Substitutions in a nanobody against a Rhizobium BON domain protein

The target was a BON domain-containing protein from Rhizobium. Its site lay mainly on β-strands and adjoining loops, where hydrophobic side chains sat beside polar and charged ones.

Target sequence: MKFGPDNYNHEERCSQGHSSASTIATIEAALSADPEIDSSAIEIRMLGPVVLLEGFITKAVDRDKAISLAAMIVGWENVHDRMLSRFPTQ

Starting nanobody, numbered sequentially rather than by an antibody scheme: QVQLQESGGGLVQAGGSLRLSCAVSGIIFSKLHFYWYRQAPGKQRELVAIIESNDKTAYADSAKGRFTISRDNTKNTVYLQMDNLKPEDTAVYYCNAAKGDDTYWGQGTQVTVSS

Predicted complex (target, then binder):
């Protein structure tokens, strides 16, 4: 068993052959790395190749950013936005 | 007004089959994704199956090979065919759709699988 850096230039949408836990962790890491997104109430679930973004967002811009980050990993057609808004009103 | 109404639940022996229906009104059916969830007593609601507006489907591991989600755009109805039922499938089954910040749930239909 050997360690080595994987090719970071390999951009591939793997809809097969990867674990759901690995995909979820990658999306969670991407969300946590963006300081402009409040991702603390966003939950990620998968069913087959589909990623569901659930839970709550506190700013309108966070919705599009979260969708875009997930889509970079699994493809736009595999992201289902199910997040609810929890904005201060008035 | 958007309504989702499930039917087709009941009592069935293990190994049996049921077909659930979800009649949808008050929203453009053909543009939505639909979801079947289930909730057993004392457990969190879990996602069982997805059908996308383009008819692609996805299933939970516990449902693969036994459950089939489908839709009929002419009847505005989503179906869940459940075969080879097990006692572990006992739950209230909910039809669900979402659009933007709105989410729509049916009242649920009870499925009870006896051994």
């Amino acid at each position: 068993m050997k360690f080595g850096p994987d090719n970071y230039n390999h951009e591939e949408r793997c809809s097969q052959g990867h674990s759901s836990a690995s995909t979820i962790a990658t999306i969670e890491a991407a969300l946590s790395a963006d300081p402009e997104i409040d991702s603390s109430a966003i939950e990620i679930r998968m069913l087959g190749p589909v990623v569901l973004l659930e839970g709550f967002i506190t700013k309108a811009v966070d919705r599009d950013k979260a969708i875009s980050l997930a889509a970079m990993i699994v493809g736009w057609e595999n992201v289902h936005d199910r997040m609810l808004s929890r904005f201060p009103t008035q | 007004q958007v309504q989702l109404q499930e039917s087709g639940g009941g009592l069935v022996q293990a190994g049996g089959s049921l077909r659930l229906s979800c009649a949808v009104s008050g929203i453009i059916f053909s543009k939505l994704h639909f979801y079947w969830y289930r909730q057993a007593p004392g457990k969190q609601r879990e996602l069982v199956a997805i059908i996308e507006s383009n008819d692609k489907t996805a299933y939970a591991d516990s449902a693969k090979g036994r459950f089939t989600i489908s839709r009929d755009n002419t009847k505005n109805t989503v179906y869940l065919q459940m075969d080879n039922l097990k006692p572990e499938d006992t739950a209230v089954y909910y039809c669900n759709a979402a659009k933007g910040d709105d989410t729509y749930w049916g009242q649920g239909t009870q499925v009870t699988v006896s051994s």

All structures and binding outcomes here were computed, and none was checked by experiment.

At the start, binder Leu47, Ile50 and Ala58 covered a hydrophobic patch formed by target Leu47, Val50 and Leu52. Binder His33, Tyr35 and Glu52 surrounded target His80, while Tyr37 and Asn96 hydrogen-bonded to target Arg82. Each variant was built on and compared with the reference, the best design so far.

The first variant combined A58D, Y59S and D101S, and predicted binding was much weaker. No reliable pose emerged. In CDR3, Asp101 had formed a salt bridge with target Arg63, which serine cannot do, while A58D in CDR2 put a charge where alanine had met target Leu47. Either could have been costly.

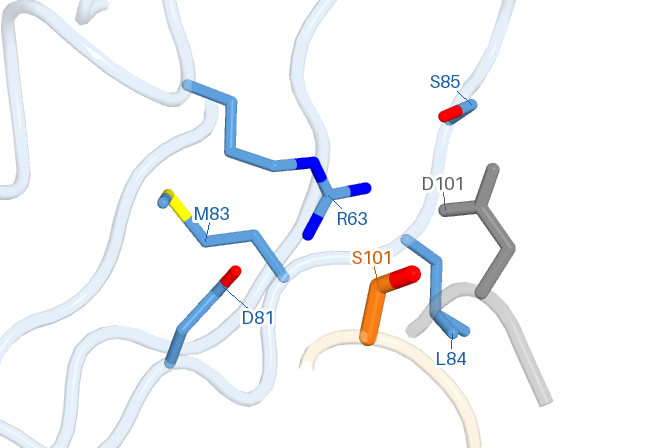
D101S overlaid on the earlier pose near target Arg63 and Ser85, with the old side chain gray, the new one orange and target residues blue. Only one of the repeated predictions is pictured each time, with dashes for its possible hydrogen bonds; the text goes by what most predictions agree on, which may be fewer bonds.

Y35F, Y59T and A98E weakened the modelled interaction. Phenylalanine lacks the hydroxyl through which Tyr35, in CDR1, had bonded to target His80, and glutamate added bulk where Ala98 had grazed target Arg82. Without a dependable pose, these remained only possible causes.

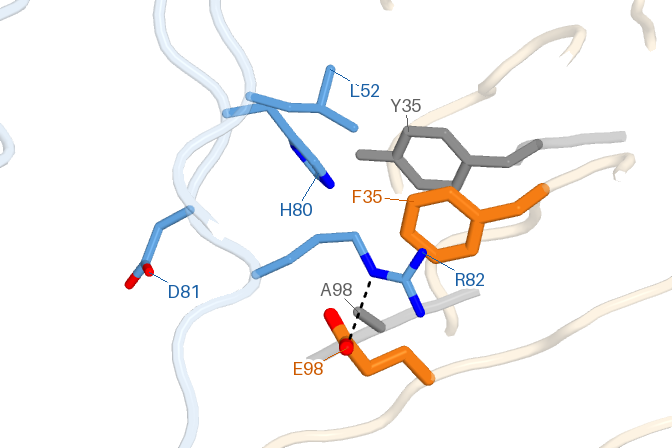
Y35F and A98E with target Leu52, His80, Asp81 and Arg82.

With Y59V and N96P, predicted binding fell sharply and the pose became uncertain. Tyr59 had only brushed the target, but Asn96 had bonded to target Arg82. Proline cannot supply that bond and may also have distorted the base of CDR3.

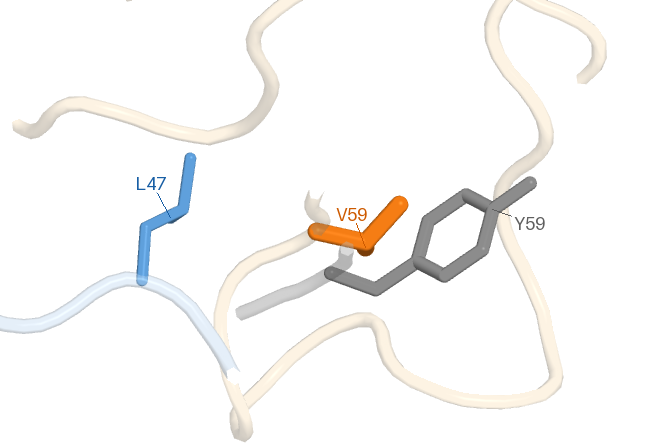
Y59V beside target Leu47.

H33L with I50T gave weaker predicted binding. His33 had rested against target His80, and Ile50 against the hydrophobic patch. No trustworthy pose was found, but losing a flat ring and putting a small polar residue on the patch could both have loosened the packing.

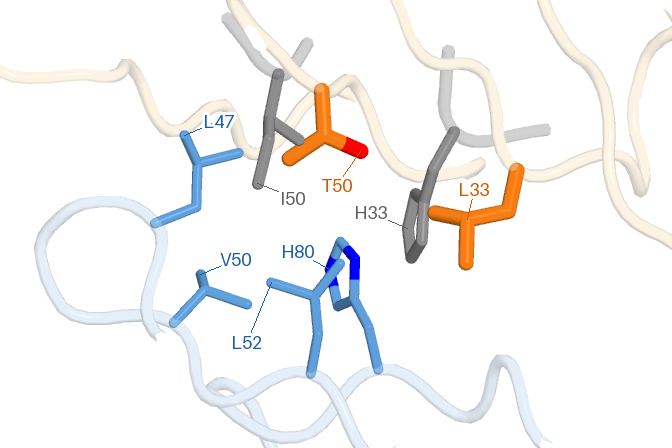
I50T and H33L with target Leu47, Val50, Leu52 and His80.

The modelled interaction was weaker with Y35P, I50L and Y59F, again without a settled pose. The latter substitutions were conservative, so suspicion fell on proline, which suits strands poorly and removed a ring that had touched target Leu52, His80 and Arg82.

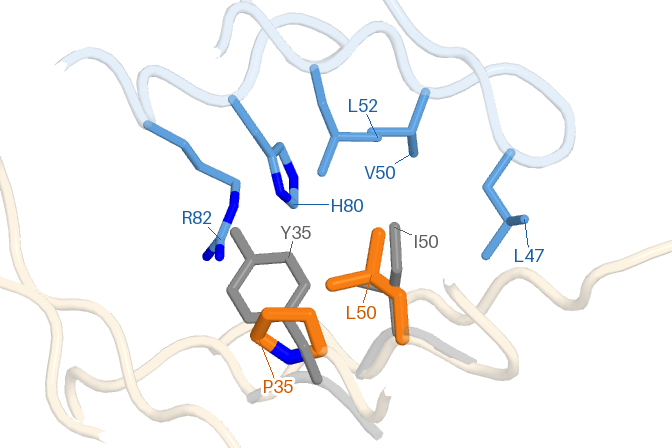
Y35P and I50L overlaid on the earlier pose, near target Leu47, Leu52, His80 and Arg82.

Y35I and I50V made predicted binding much weaker. Both kept hydrophobic character but shortened the side chain, and isoleucine could not bond to target His80. The pose was unresolved, though underfilling the centre of the interface seemed a plausible cause.

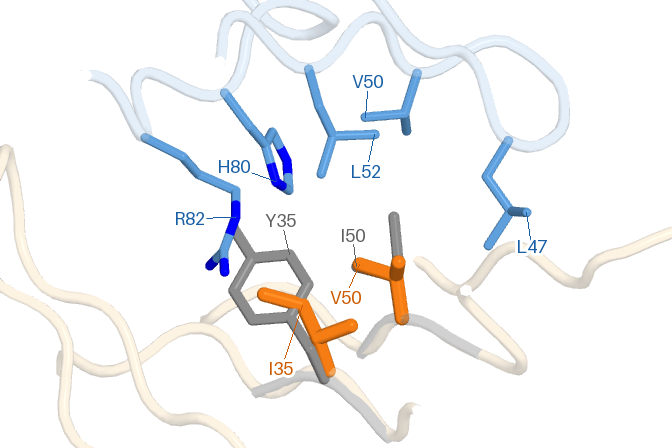
Y35I and I50V overlaid on the earlier pose, near target Val50, Leu52 and His80.

I50Y and K56R, both in CDR2, made the modelled interaction much stronger. Tyr50 kept isoleucine's packing on target Leu47 and Val50, traded target Leu52 for His80, and added a hydrogen bond to the target's Leu47 backbone. Lys56 had made no lasting contact, whereas arginine's broad guanidinium-tipped side chain bonded to target Asn78 and the Glu77 backbone. Binder Tyr37 also gained a bond to target Glu54. Either substitution could have contributed, and this variant became the reference.

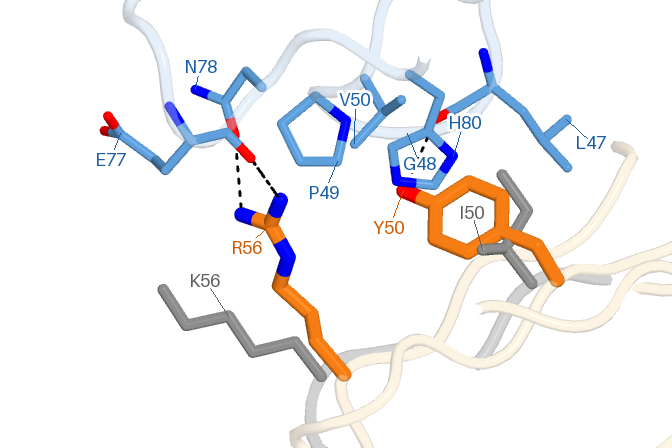
I50Y and K56R with target Leu47, Val50, Glu77, Asn78 and His80.

Y50I, D55G and T103S weakened predicted binding. Isoleucine still packed on target Leu47 and His80 but lost the backbone bond, and Ser103 gave up threonine's packing on target Leu84. Position 55 had no stable contact either way. The pose shifted, adding some backbone bonds but separating binder Tyr35 from target Leu52. This supported a role for Tyr50 without isolating it.

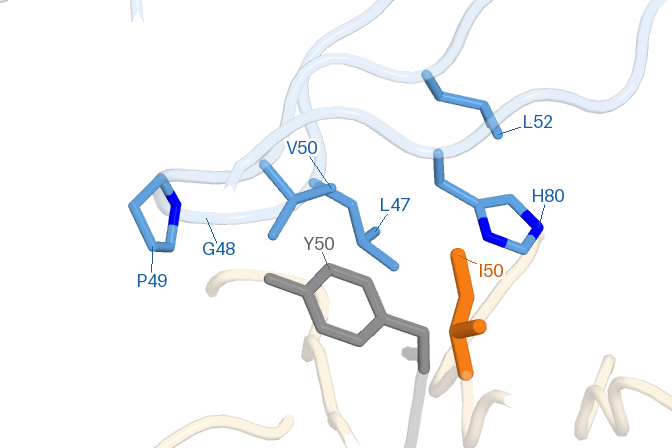
Y50I with target Leu47, Val50, Leu52 and His80.

For L32A with A58I, predicted binding was far weaker and no credible pose remained. Ala58 had fitted against target Leu47, where isoleucine may have been too bulky. Leu32 had no persistent target contact, but might have supported CDR1.

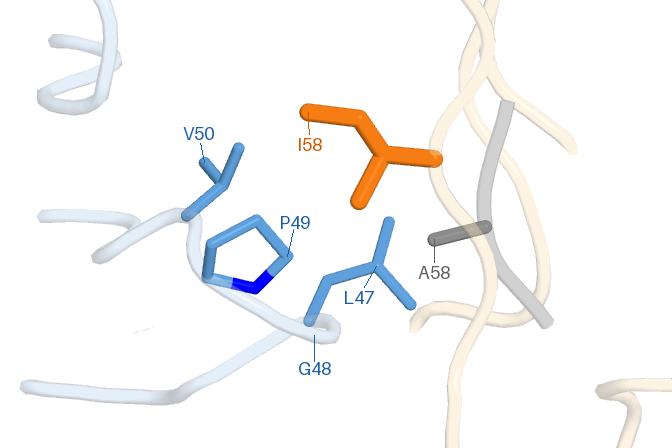
A58I beside target Leu47, Gly48, Pro49 and Val50.

K99L and T103I left the modelled interaction essentially unchanged. Neither residue at 99 engaged the target steadily. Ile103 kept threonine's packing on target Leu84 and extended it to Arg82, without evident benefit, so the reference stayed.

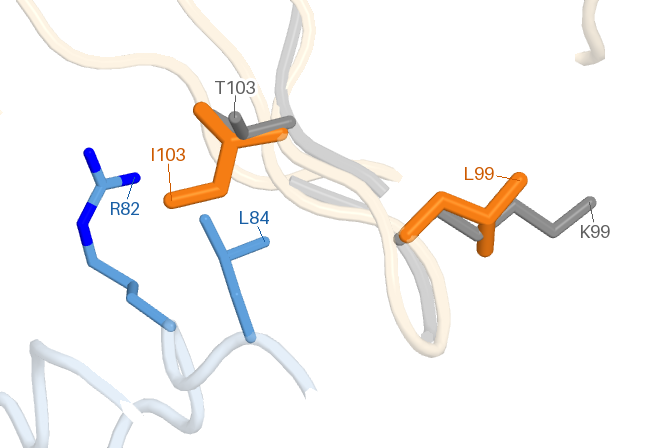
T103I and K99L with target Arg82 and Leu84.

D55G, Y59F and A98G gave stronger predicted binding. Position 55 still had no steady contact, and Phe59 grazed target Leu47 as tyrosine had. Ala98 had only brushed target Asp81 and Arg82, but Gly98 bonded to Arg82 through its backbone, and binder Gly100 formed a main-chain bond with target Asp81. Removing the methyl group may have let CDR3 settle closer, although the substitutions were not separated. Binder Tyr37 lost its bond to target Glu54 and its packing on Arg82. The variant became the new reference.

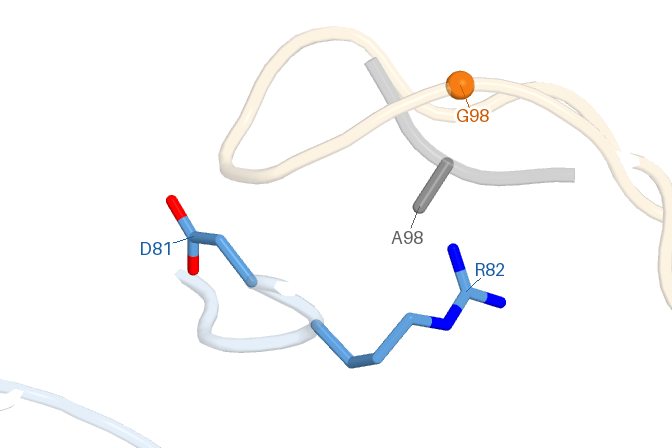
A98G beside target Asp81 and Arg82.

The modelled interaction became much weaker with Y50Q, D101G and T103D. Gln50 kept only tyrosine's packing on target Leu47. Gly101 exchanged the salt bridge to target Arg63 and the contacts with Ser85 for a main-chain bond to Met83, while Asp103 lay against hydrophobic target Leu84. The bonds from binder Glu52 and Gly98 also disappeared, so the damage was probably distributed.

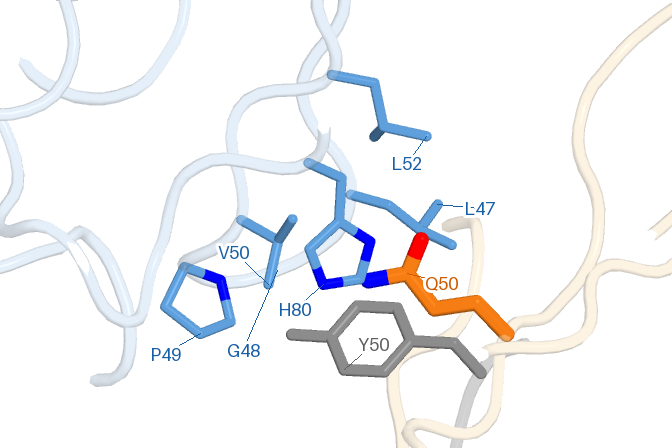
Y50Q with target Leu47, Val50, Leu52 and His80.

Y35G, G98S and K99R greatly weakened predicted binding, leaving no reliable pose. Glycine removed the whole Tyr35 side chain from target Leu52, His80 and Arg82, and serine may have hindered the close backbone approach at 98. Lys99 had only skimmed target Asp81.

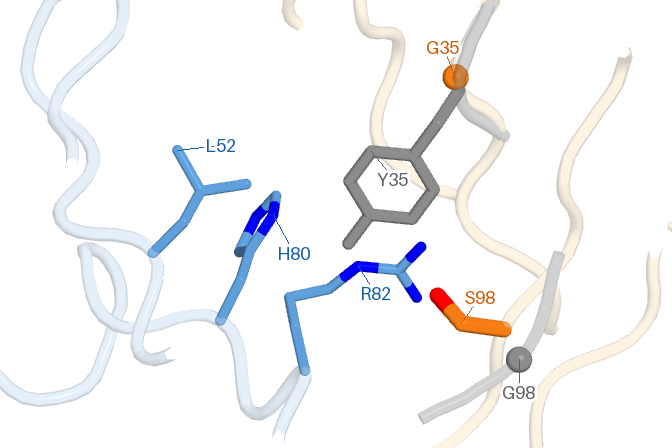
Y35G and G98S overlaid on the earlier pose, near target Leu52, His80 and Arg82.

With G98Y and K99N, predicted binding was much weaker. Tyr98 replaced glycine's backbone bond with packing along target Asp81 to Leu84 and bonds to target Arg63 and the Met83 backbone; Asn99 made no steady contact. However, the pose moved, binder Tyr50 and Arg56 lost their respective bonds to target Leu47 and Asn78, and Tyr35 left target Leu52. The large ring apparently gained local contacts at the expense of the wider fit.

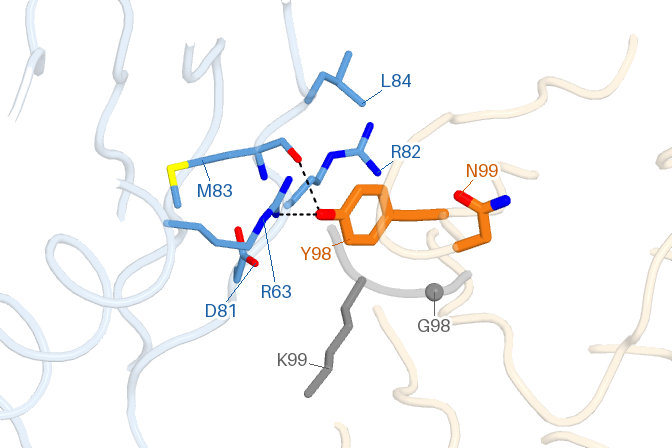
G98Y and K99N with target Arg63, Asp81, Arg82, Met83 and Leu84.

Y35F with G100A weakened the modelled interaction considerably. The pose was uncertain, but the hydroxyl that had bonded to target His80 was gone, and alanine may have restricted the conformation that let Gly100 pair with the target's Asp81 backbone.

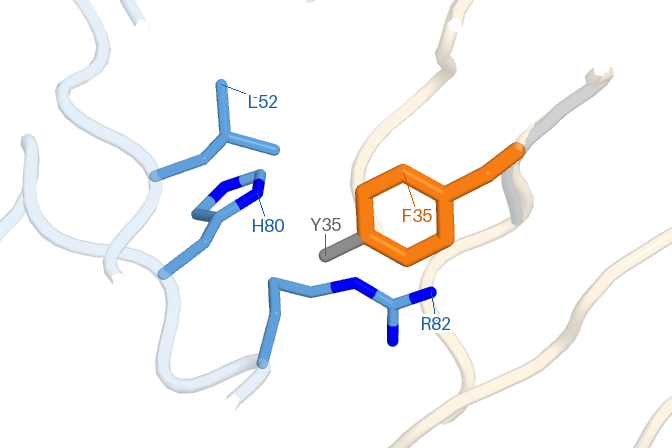
Y35F overlaid on the earlier pose, near target Leu52, His80 and Arg82.

Y50D and N96D produced far weaker predicted binding. Asp96 turned the hydrogen bond to target Arg82 into a salt bridge, and Asp50 bonded to target His80. Yet tyrosine's packing on target Val50 and His80 and its backbone bond were lost, the pose shifted, and binder Tyr37 bonded to target Glu54 instead of Arg82. A carboxylate against hydrophobic target Leu47 probably carried a desolvation cost.

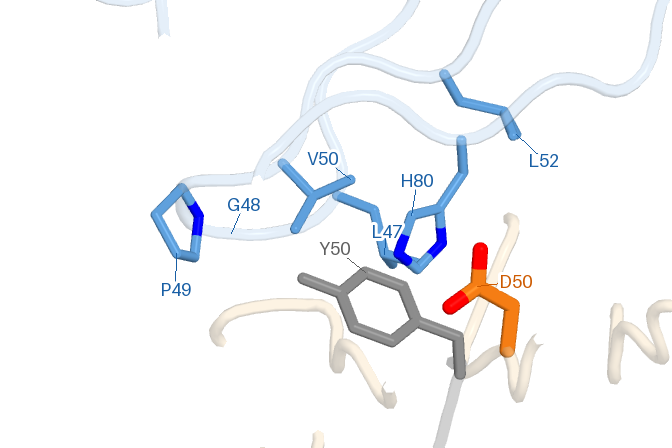
Y50D with target Leu47, Val50, Leu52 and His80.

Predicted binding was much weaker for G98V and G100D, which yielded no dependable pose. Both glycines had bonded to the target through their backbones. Valine may have crowded target Arg82, and aspartate may have been repelled by target Asp81.

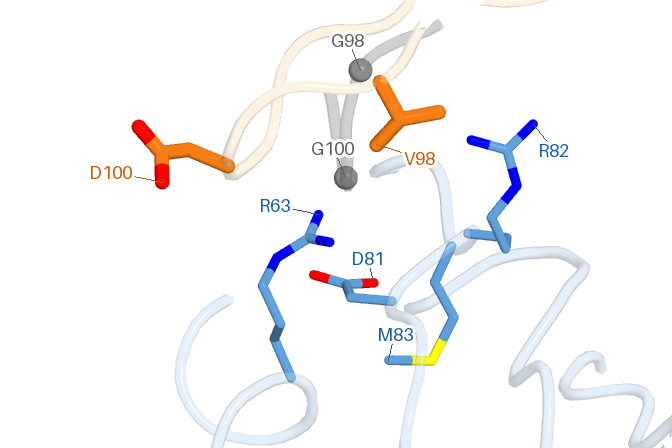
G100D and G98V overlaid on the earlier pose, near target Arg63, Asp81, Arg82 and Met83.

The best design overall carried I50Y, D55G, K56R, Y59F and A98G. Its interface was confidently modelled, and its predicted binding was much stronger than at the start.

Final sequence: QVQLQESGGGLVQAGGSLRLSCAVSGIIFSKLHFYWYRQAPGKQRELVAYIESNGRTAFADSAKGRFTISRDNTKNTVYLQMDNLKPEDTAVYYCNAGKGDDTYWGQGTQVTVSS

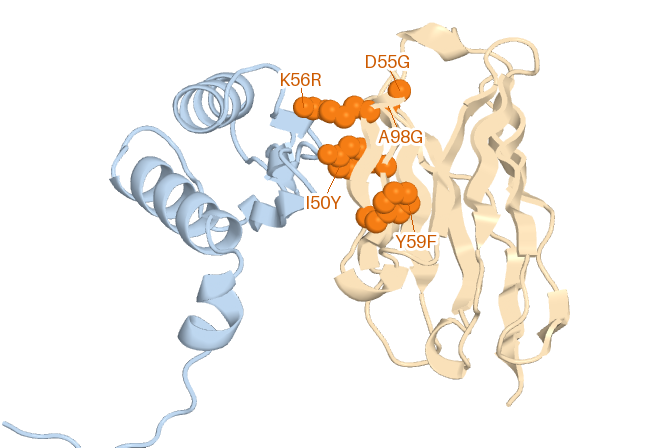
The final complex, with the target pale blue, the binder pale orange and side chains differing from the start as orange spheres.

Since substitutions always came in groups, the preferences at individual positions were inferences. The predictions favored binder tyrosines at 35 and 50, combining ring packing around target His80 and the hydrophobic patch with hydrogen bonds. Binder Leu47 and a small Ala58 completed that patch's cover, His33 and Glu52 flanked target His80, and Arg56 reached target Glu77 and Asn78. Target Arg82 was met by neutral polar Tyr37 and Asn96, and target Arg63 by acidic Asp101. Glycines at binder 98 and 100 appeared to suit a close backbone approach to target Asp81 and Arg82.

The predictions argued against replacing either central tyrosine, placing charge on the hydrophobic patch, putting proline at 35 or 96, or adding bulk at 58, 98 or 100. New contacts did not make up for disturbing the existing fit.